Redesigning a nanobody against a cyanobacterial ComF family protein

A glutamate on a loop, just past the end of a helix, is the landmark of this site on a ComF family protein from Cyanophyceae. Beside it lies a helical surface of leucines and alanines, with a glutamine among them.

The target sequence is: MRQRQRYWRGSLPLFPWGYYQQDLKRAIATMKYNNQPELGALFGQWLALSWLESRIVERLPLQIVPVPLHRDKLKSRGFNQAALIAEGFCRALELPLAPAGLIRQRPTQSMFHLSLTERQANLENAFCLGHGLERQRWLLLCDDIYTTGTTARSAATVLRKAGYKVLGIITVAVALPDQLADPTVKAASIKASVHSTTAP

The starting nanobody is: QGQLVESGGGLVQPGGSLRLSCADAGSFNRFTVLAWYRQAPGKERELVARIIGRTNITYADFVKGRFTISRDNAKSTLYLQMNSLKPEDTAMYYCARRDIRRLGSEYYWGQGTRVTVSA

Co-folded model of the target and the binder:
């Protein structure tokens, strides 16, 4: 069987739109820090077009699950960019969304003896099941940026341990291949062009 | 830029078959969403079948094995083969298209073709 993924991250396939550099990096920062959440719909549509061009899994029944934003960042920013991107992706492809399918784990009583730094570390990639997930569908995680893959793998592990099928993760941006910290990245599996803000 | 023009409707007995066509639907590519919707009197318009790109097909639950959506790119035509028709399939059937490349795109609708299933 011919491999059709843009990237392969160990047991969790990655489907990025472009590299985290130059104009794309600035556009993502504009959405996050200059209160331009409407860019999420645009990014979601870009991902949808790239998904259709890849033709990787056209026949699988999908459900999109945004990676939840850390609680502190959600309070300060007022929105979860991954959720907005997922909404745009789902609108374009008429796919079901589970906007609360995955949630951040809350601090427990056992953590109140920990320092702030220790609590933040314990919760940074701690997820649990939310609601609205459909077992008959392949789950596709959605986030804005893929760097080390730790967040994505932690999210996928929670879902898989609960018996859900996880196809992979879509992201607007990925760190450049030579800048990725994840040693399991297979750069040779990139067949299709990855959109870049420096592209034609 | 053509107009969606449905044809192939008519009166048919229960258990019969009809093939609906939607001509002049424009160029089809992997970014094109094509769909059949239907509306019975007093009811809201509902999805019958949808195709996105080459193989992404969705059928409404009530269709289950009786209808087949297909397209012919050379003729720019969308089809709905309807078999084992039932009286509850009586409705106006609409062809619809949308282009995913346009942000916030809406369905563009044809005028419809009537299907009547009665003894």

All structures and outcomes here come from computation, and none was measured at the bench. Residues are numbered sequentially along each chain, without an antibody scheme.

At the start, that glutamate, Glu94, forms salt bridges with the binder's Arg50 and Arg98 and a hydrogen bond with its Tyr107. CDR3 lies across the helical surface, hydrogen bonding through its backbone to target Gln45, while CDR1 rests against target Leu49 and Glu53. Every swap below is in the binder.

Round 1 is R50K+R101K. Arg50 in CDR2 pairs with target Glu94, and Arg101 in CDR3 meets target Gln45 and Leu49. Following these swaps, the complex shows improved predicted binding, and both are kept. The lysines preserve the old contacts, and Lys50 adds a hydrogen bond to the Glu94 backbone, though binder Ile52 leaves target Leu52. The added bond may help, but neither swap is tested alone.

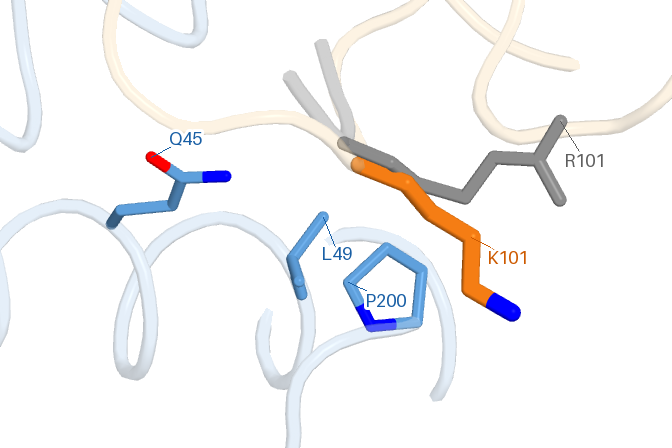
R101K near target Gln45 and Leu49, with the old side chain gray, the new one orange and target residues blue. The close-ups each come from a single predicted structure, whose polar contacts are dashed; the description keeps to bonds found in a majority of the models.

Round 2 tries R30Q+F31I in CDR1, where Arg30 lies against target Glu53 and Arg55, and Phe31 covers target Leu49 and Leu52. The pair is a large predicted loss for binding and is dropped. No reliable pose emerges. Perhaps isoleucine cannot cover the leucines as a flat ring does, but either swap could be responsible.

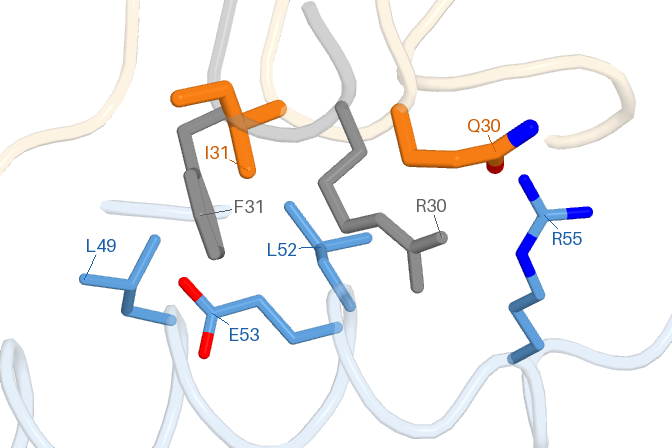
R30Q+F31I with target Leu49, Leu52, Glu53 and Arg55.

Round 3 makes N56R in CDR2, where the asparagine only grazes target Glu58. Set against the best design so far, the variant is predicted to bind better, and it is carried forward. Arg56 hydrogen bonds to the backbone of target Leu93 and leans on Leu95. Its length probably lets it reach a stretch of loop that asparagine cannot.

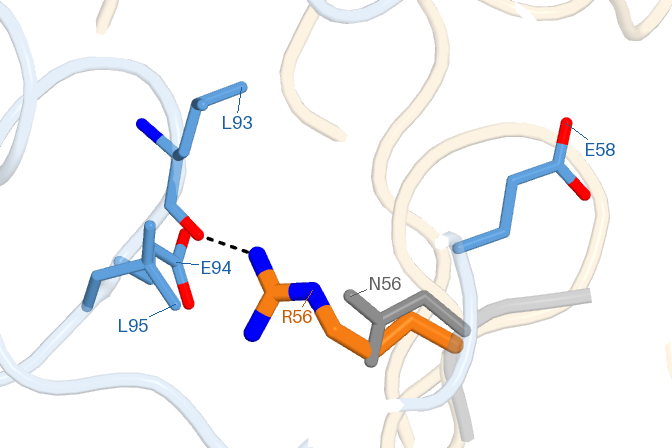
N56R with target Glu58, Leu93, Glu94 and Leu95.

Round 4 tests L103Q, replacing a CDR3 leucine that sits against target Ala41 and Gln45. Following the swap, modelled binding is badly impaired, so leucine stays. The pose shifts, Gln103 finds no stable partner, and binder Arg30 and Arg56 lose their bonds to target Glu53 and Leu93, respectively. In this background, a polar amide seems to seat the loop less securely.

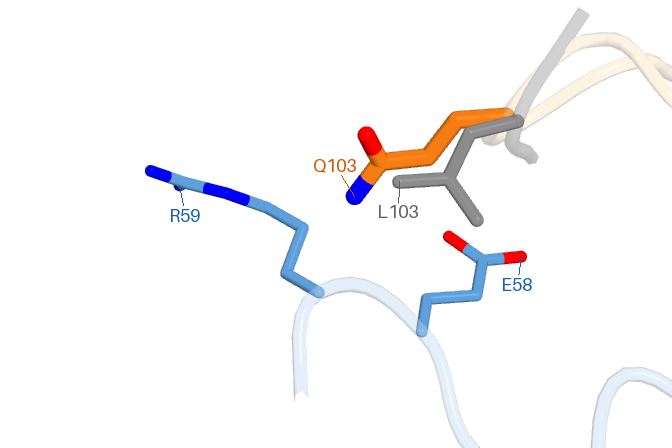
L103Q with target Glu58 and Arg59, the old binder superposed on the new pose.

Round 5 combines K50R+L103Q, changing that same leucine and the lysine paired with target Glu94. This is a heavy loss for computed binding and is set aside. Arg50 keeps the salt bridge and Gln103 settles against target Leu42 and Gln45. Elsewhere, binder Arg56 trades the backbone of target Leu93 for that of Val57, and binder Ile100 moves from target Leu52 to Leu49. These rearrangements may be the cost.

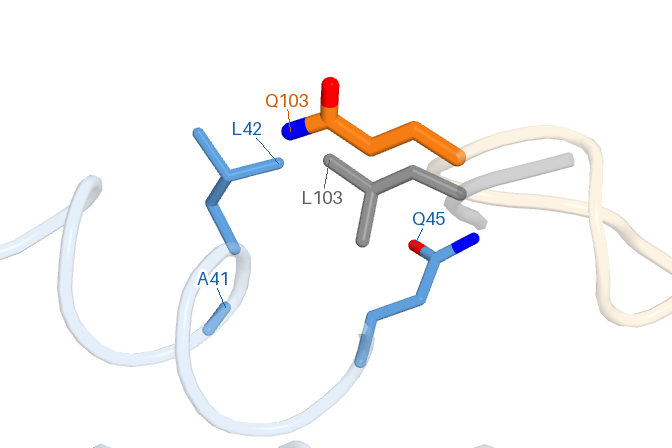
L103Q with target Ala41, Leu42 and Gln45.

Round 6 is F31Y, adding a hydroxyl to the ring that covers target Leu49, Leu52 and Glu53. Compared with the best design so far, its predicted binding is about equivalent, and Phe31 stays. Tyr31 hydrogen bonds to Glu53 but leaves Leu52, and binder Arg30 loses its salt bridge to Glu53. Gain and losses plausibly cancel.

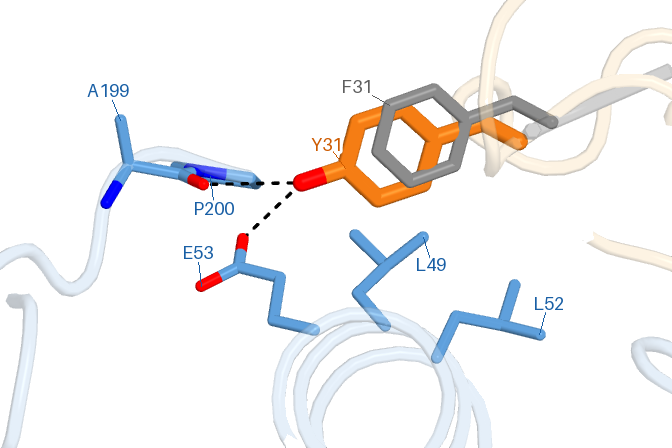
F31Y with target Leu49, Leu52 and Glu53.

Round 7 tries I100F in CDR3. Ile100 nestles against target Leu52 and Ala92, with its backbone bonded to target Gln45. Following the swap, predicted binding falls sharply, and isoleucine is retained. The variant cannot be placed with confidence. A rigid aromatic ring may be too bulky for this spot between the helices.

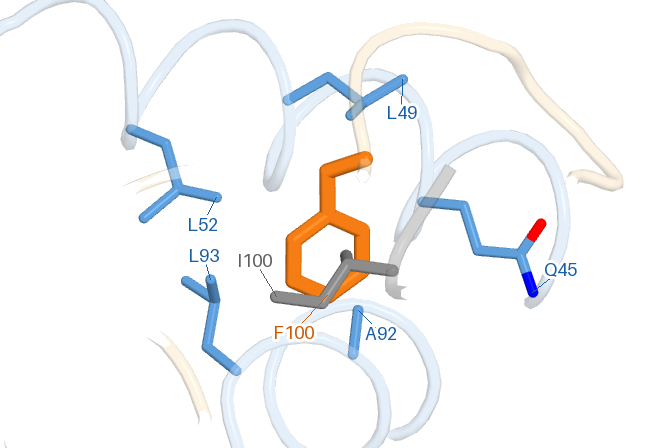
I100F with target Gln45, Leu49, Leu52, Ala92 and Leu93.

Round 8 brings R30Y+I52H+R54S+R102L. Arg30 pairs with target Glu53 and Ile52 in CDR2 touches target Glu94, while Arg54 in CDR2 and Arg102 in CDR3 brush target Glu58 and Gln45, respectively. The set is a large predicted loss and is discarded. There is no dependable pose to read, although removing three arginines near a glutamate-bearing surface might contribute.

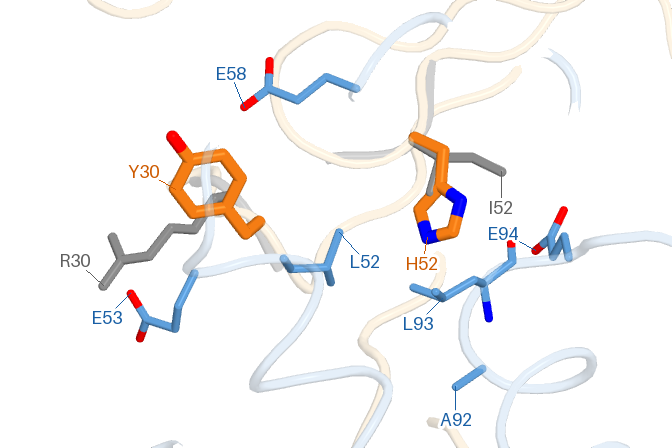
R30Y+I52H, superposed on the earlier pose, near target Leu52, Glu53 and Glu94.

Round 9 makes R30I+V33A+R54D+R102L, changing the same three arginines along with Val33, a CDR1 residue just within reach of target Glu94. Against the best design so far, its modelled binding is judged far worse, and it is not kept. Again the pose is uncertain. Asp54 might repel target Glu58, but the four effects cannot be separated.

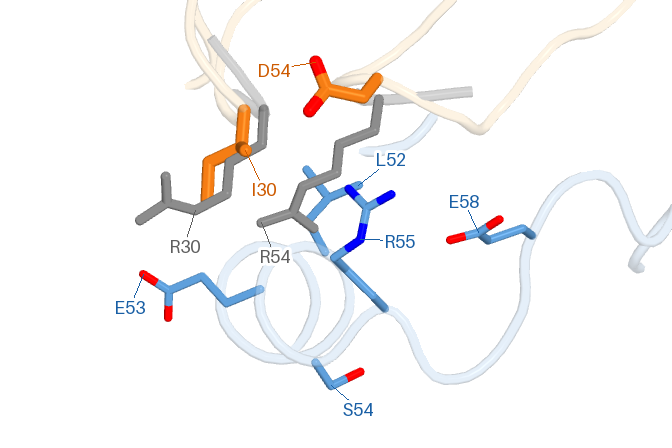
R30I+R54D near target Glu53, Arg55 and Glu58.

Round 10 tests V33R alone, at that valine on the fringe of target Glu94. Following the swap, the complex shows severely impaired predicted binding, so valine remains. No trustworthy pose is found. The charge looks complementary, but a long side chain probably crowds the binder residues already gathered around the glutamate.

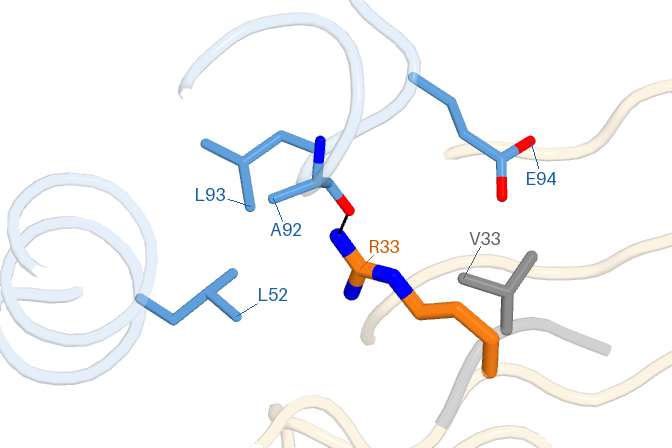
V33R with target Leu52, Ala92, Leu93 and Glu94.

Round 11 is V33A+K50R+T55S+L103Q. Val33 skirts target Glu94 and Lys50 pairs with it, Thr55 in CDR2 hydrogen bonds to target Glu58, and Leu103 rests on target Ala41 and Gln45. The combination is a predicted gain for binding and becomes the best design so far. Arg50 both bridges to Glu94 and lies against it, Gln103 meets target Leu42 and Gln45, and binder Lys101 picks up target Leu49. Ala33 and Ser55 make only slight contact, and binder Arg30 loses its salt bridge.

Only V33A+T55S separates this from round 5, so one or both of the smaller side chains may let the interface accommodate the other swaps. The contacts do not show how.

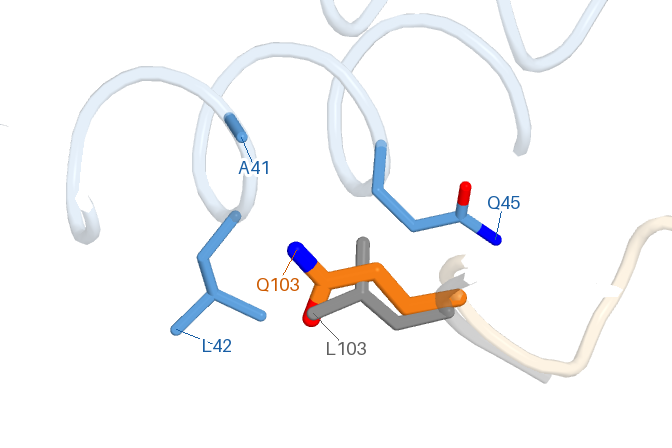
L103Q beside target Ala41, Leu42 and Gln45.

Round 12 tries R30I, where the arginine now only skims target Leu52 and Glu53. Weighed against the best design so far, the variant is expected to bind far worse, and Arg30 stays. It yields no reliable pose, which such light contacts do not explain. A branched hydrophobic residue may simply suit this part of CDR1 poorly.

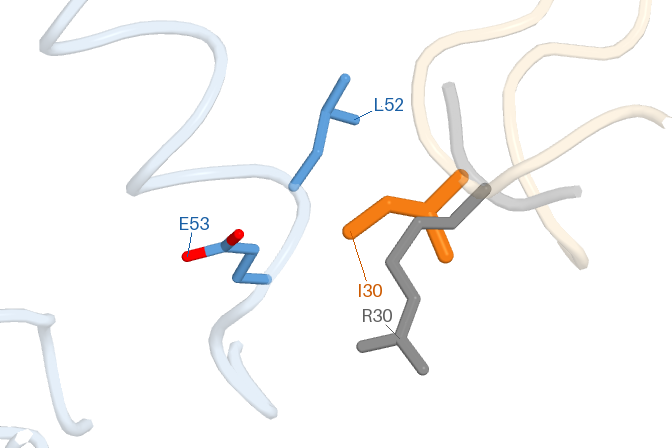
R30I, superposed on the earlier pose, with target Leu52 and Glu53.

Round 13 makes R50W+I52V+R54L+K101R. Arg50 and Ile52 engage target Glu94, Arg54 lies along target Glu58, and Lys101 meets target Gln45 and Leu49. Following these swaps, computed binding is greatly impaired, and none is kept. The pose is unresolved. Tryptophan is a reasonable suspect, being bulky and unable to form the salt bridge, but it is not tested alone.

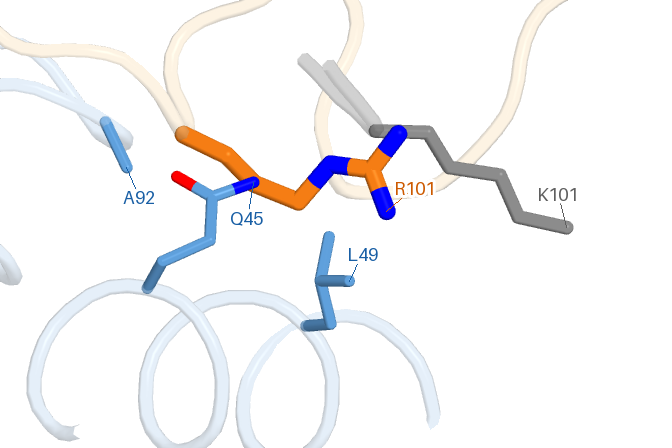
K101R, superposed on the earlier pose, with target Gln45, Leu49 and Ala92.

Round 14 tests R102L, at an arginine that hardly reaches target Gln45. The swap is predicted to be binding-neutral and is not adopted. Leu102 is just as peripheral, which suggests that this swap was not by itself the trouble in rounds 8 and 9.

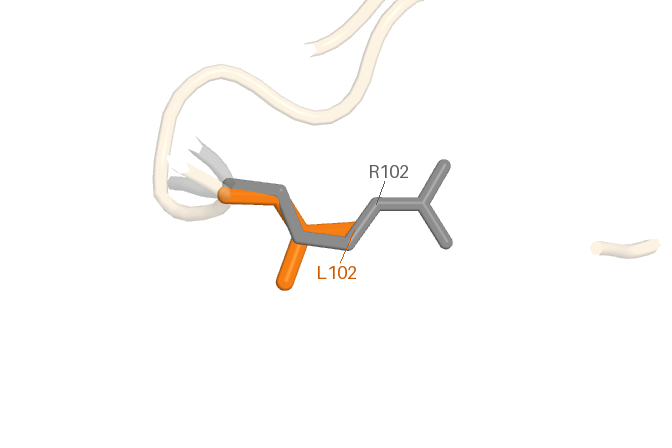
R102L, with no target residue near enough to draw.

Round 15 combines F31Y+R54Y+R102E+Q103L. Phe31 covers target Leu49, Leu52 and Glu53, Arg54 meets target Glu58, Arg102 grazes target Gln45, and Gln103 touches target Leu42 and Gln45. Beside the best design so far, its predicted binding is about equal, so nothing changes. Tyr31 adds a hydrogen bond to Glu53, Leu103 adds target Ala41, and Glu102 stays peripheral. Tyr54 keeps the backbone bond to Glu58 but loses the packing, and binder Arg30 nears the like-charged target Arg55. Small effects may offset one another.

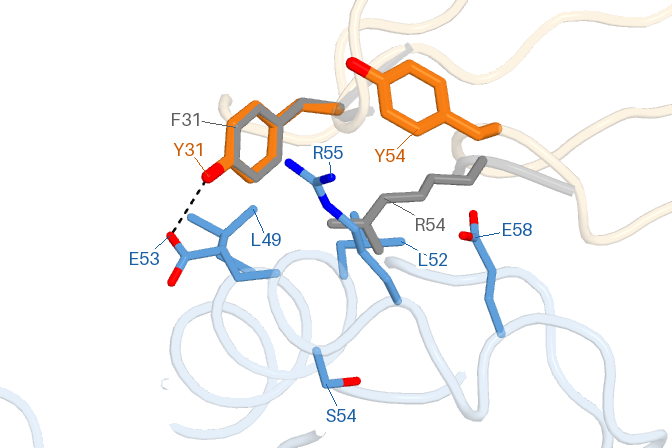
F31Y+R54Y near target Leu49, Leu52, Glu53 and Glu58.

Round 16 is R30E+S55D+K101S+Q103F. Arg30 lightly touches target Leu52 and Glu53, as Ser55 does target Glu58, while Lys101 and Gln103 lie around target Gln45. Following the swaps, modelled binding is essentially unchanged, and they are not kept. Asp55 forms a salt bridge with target Arg59, Phe103 covers target Ala41, Leu42 and Gln45, and Glu30 makes little contact. Ser101 gives up the bond to Gln45 and most contact with target Leu49, possibly cancelling the gains.

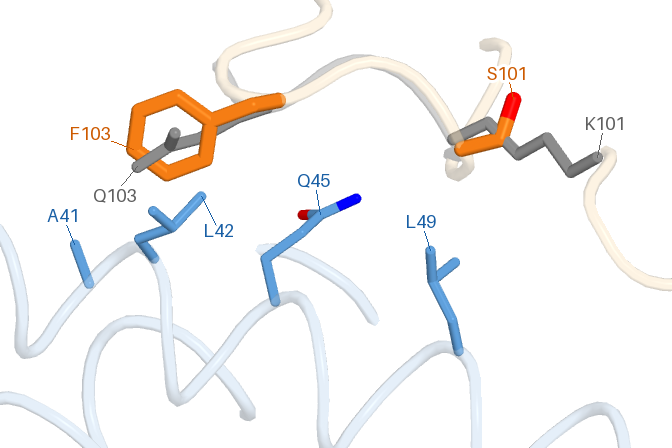
Q103F+K101S with target Ala41, Leu42, Gln45 and Leu49.

The best design overall comes from round 11. It carries V33A+T55S+N56R+R101K+L103Q, with position 50 back to arginine, and is predicted to bind far better than the start, with a confidently modelled interface.

Its sequence is: QGQLVESGGGLVQPGGSLRLSCADAGSFNRFTALAWYRQAPGKERELVARIIGRSRITYADFVKGRFTISRDNAKSTLYLQMNSLKPEDTAMYYCARRDIKRQGSEYYWGQGTRVTVSA

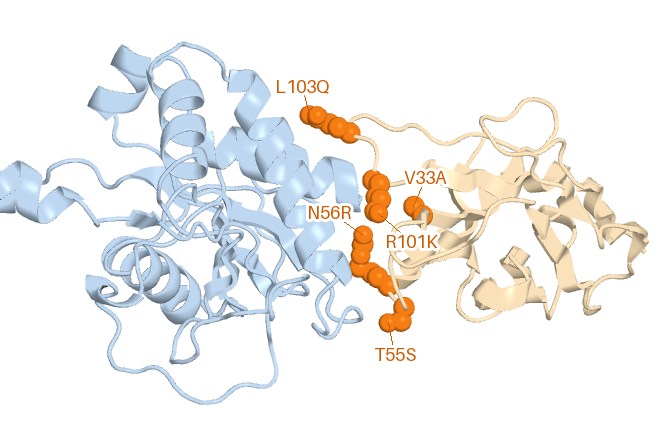
The final complex, target pale blue and binder pale orange, with side chains that differ from the start as orange spheres.

The predictions favor a binder that surrounds target Glu94 with arginine or lysine at 50, Arg98, Tyr107 and Ile52, while keeping position 33 small. They favor a long arginine at 56 to reach the target's Leu93 backbone, the only improvement traced to a single swap. On the helices, they favor an aromatic ring at 31 over target Leu49, isoleucine at 100 against target Leu52 and Ala92, and backbone bonds from 100 and 101 to target Gln45.

Binder position 102 appears permissive. Position 103 accepts leucine, phenylalanine or glutamine in suitable company, though glutamine fares well only alongside V33A+T55S. The predictions argue against arginine at 33, phenylalanine at 100 and isoleucine at 30, and, less certainly, against giving up the ring at 31 or the positive charge at 50.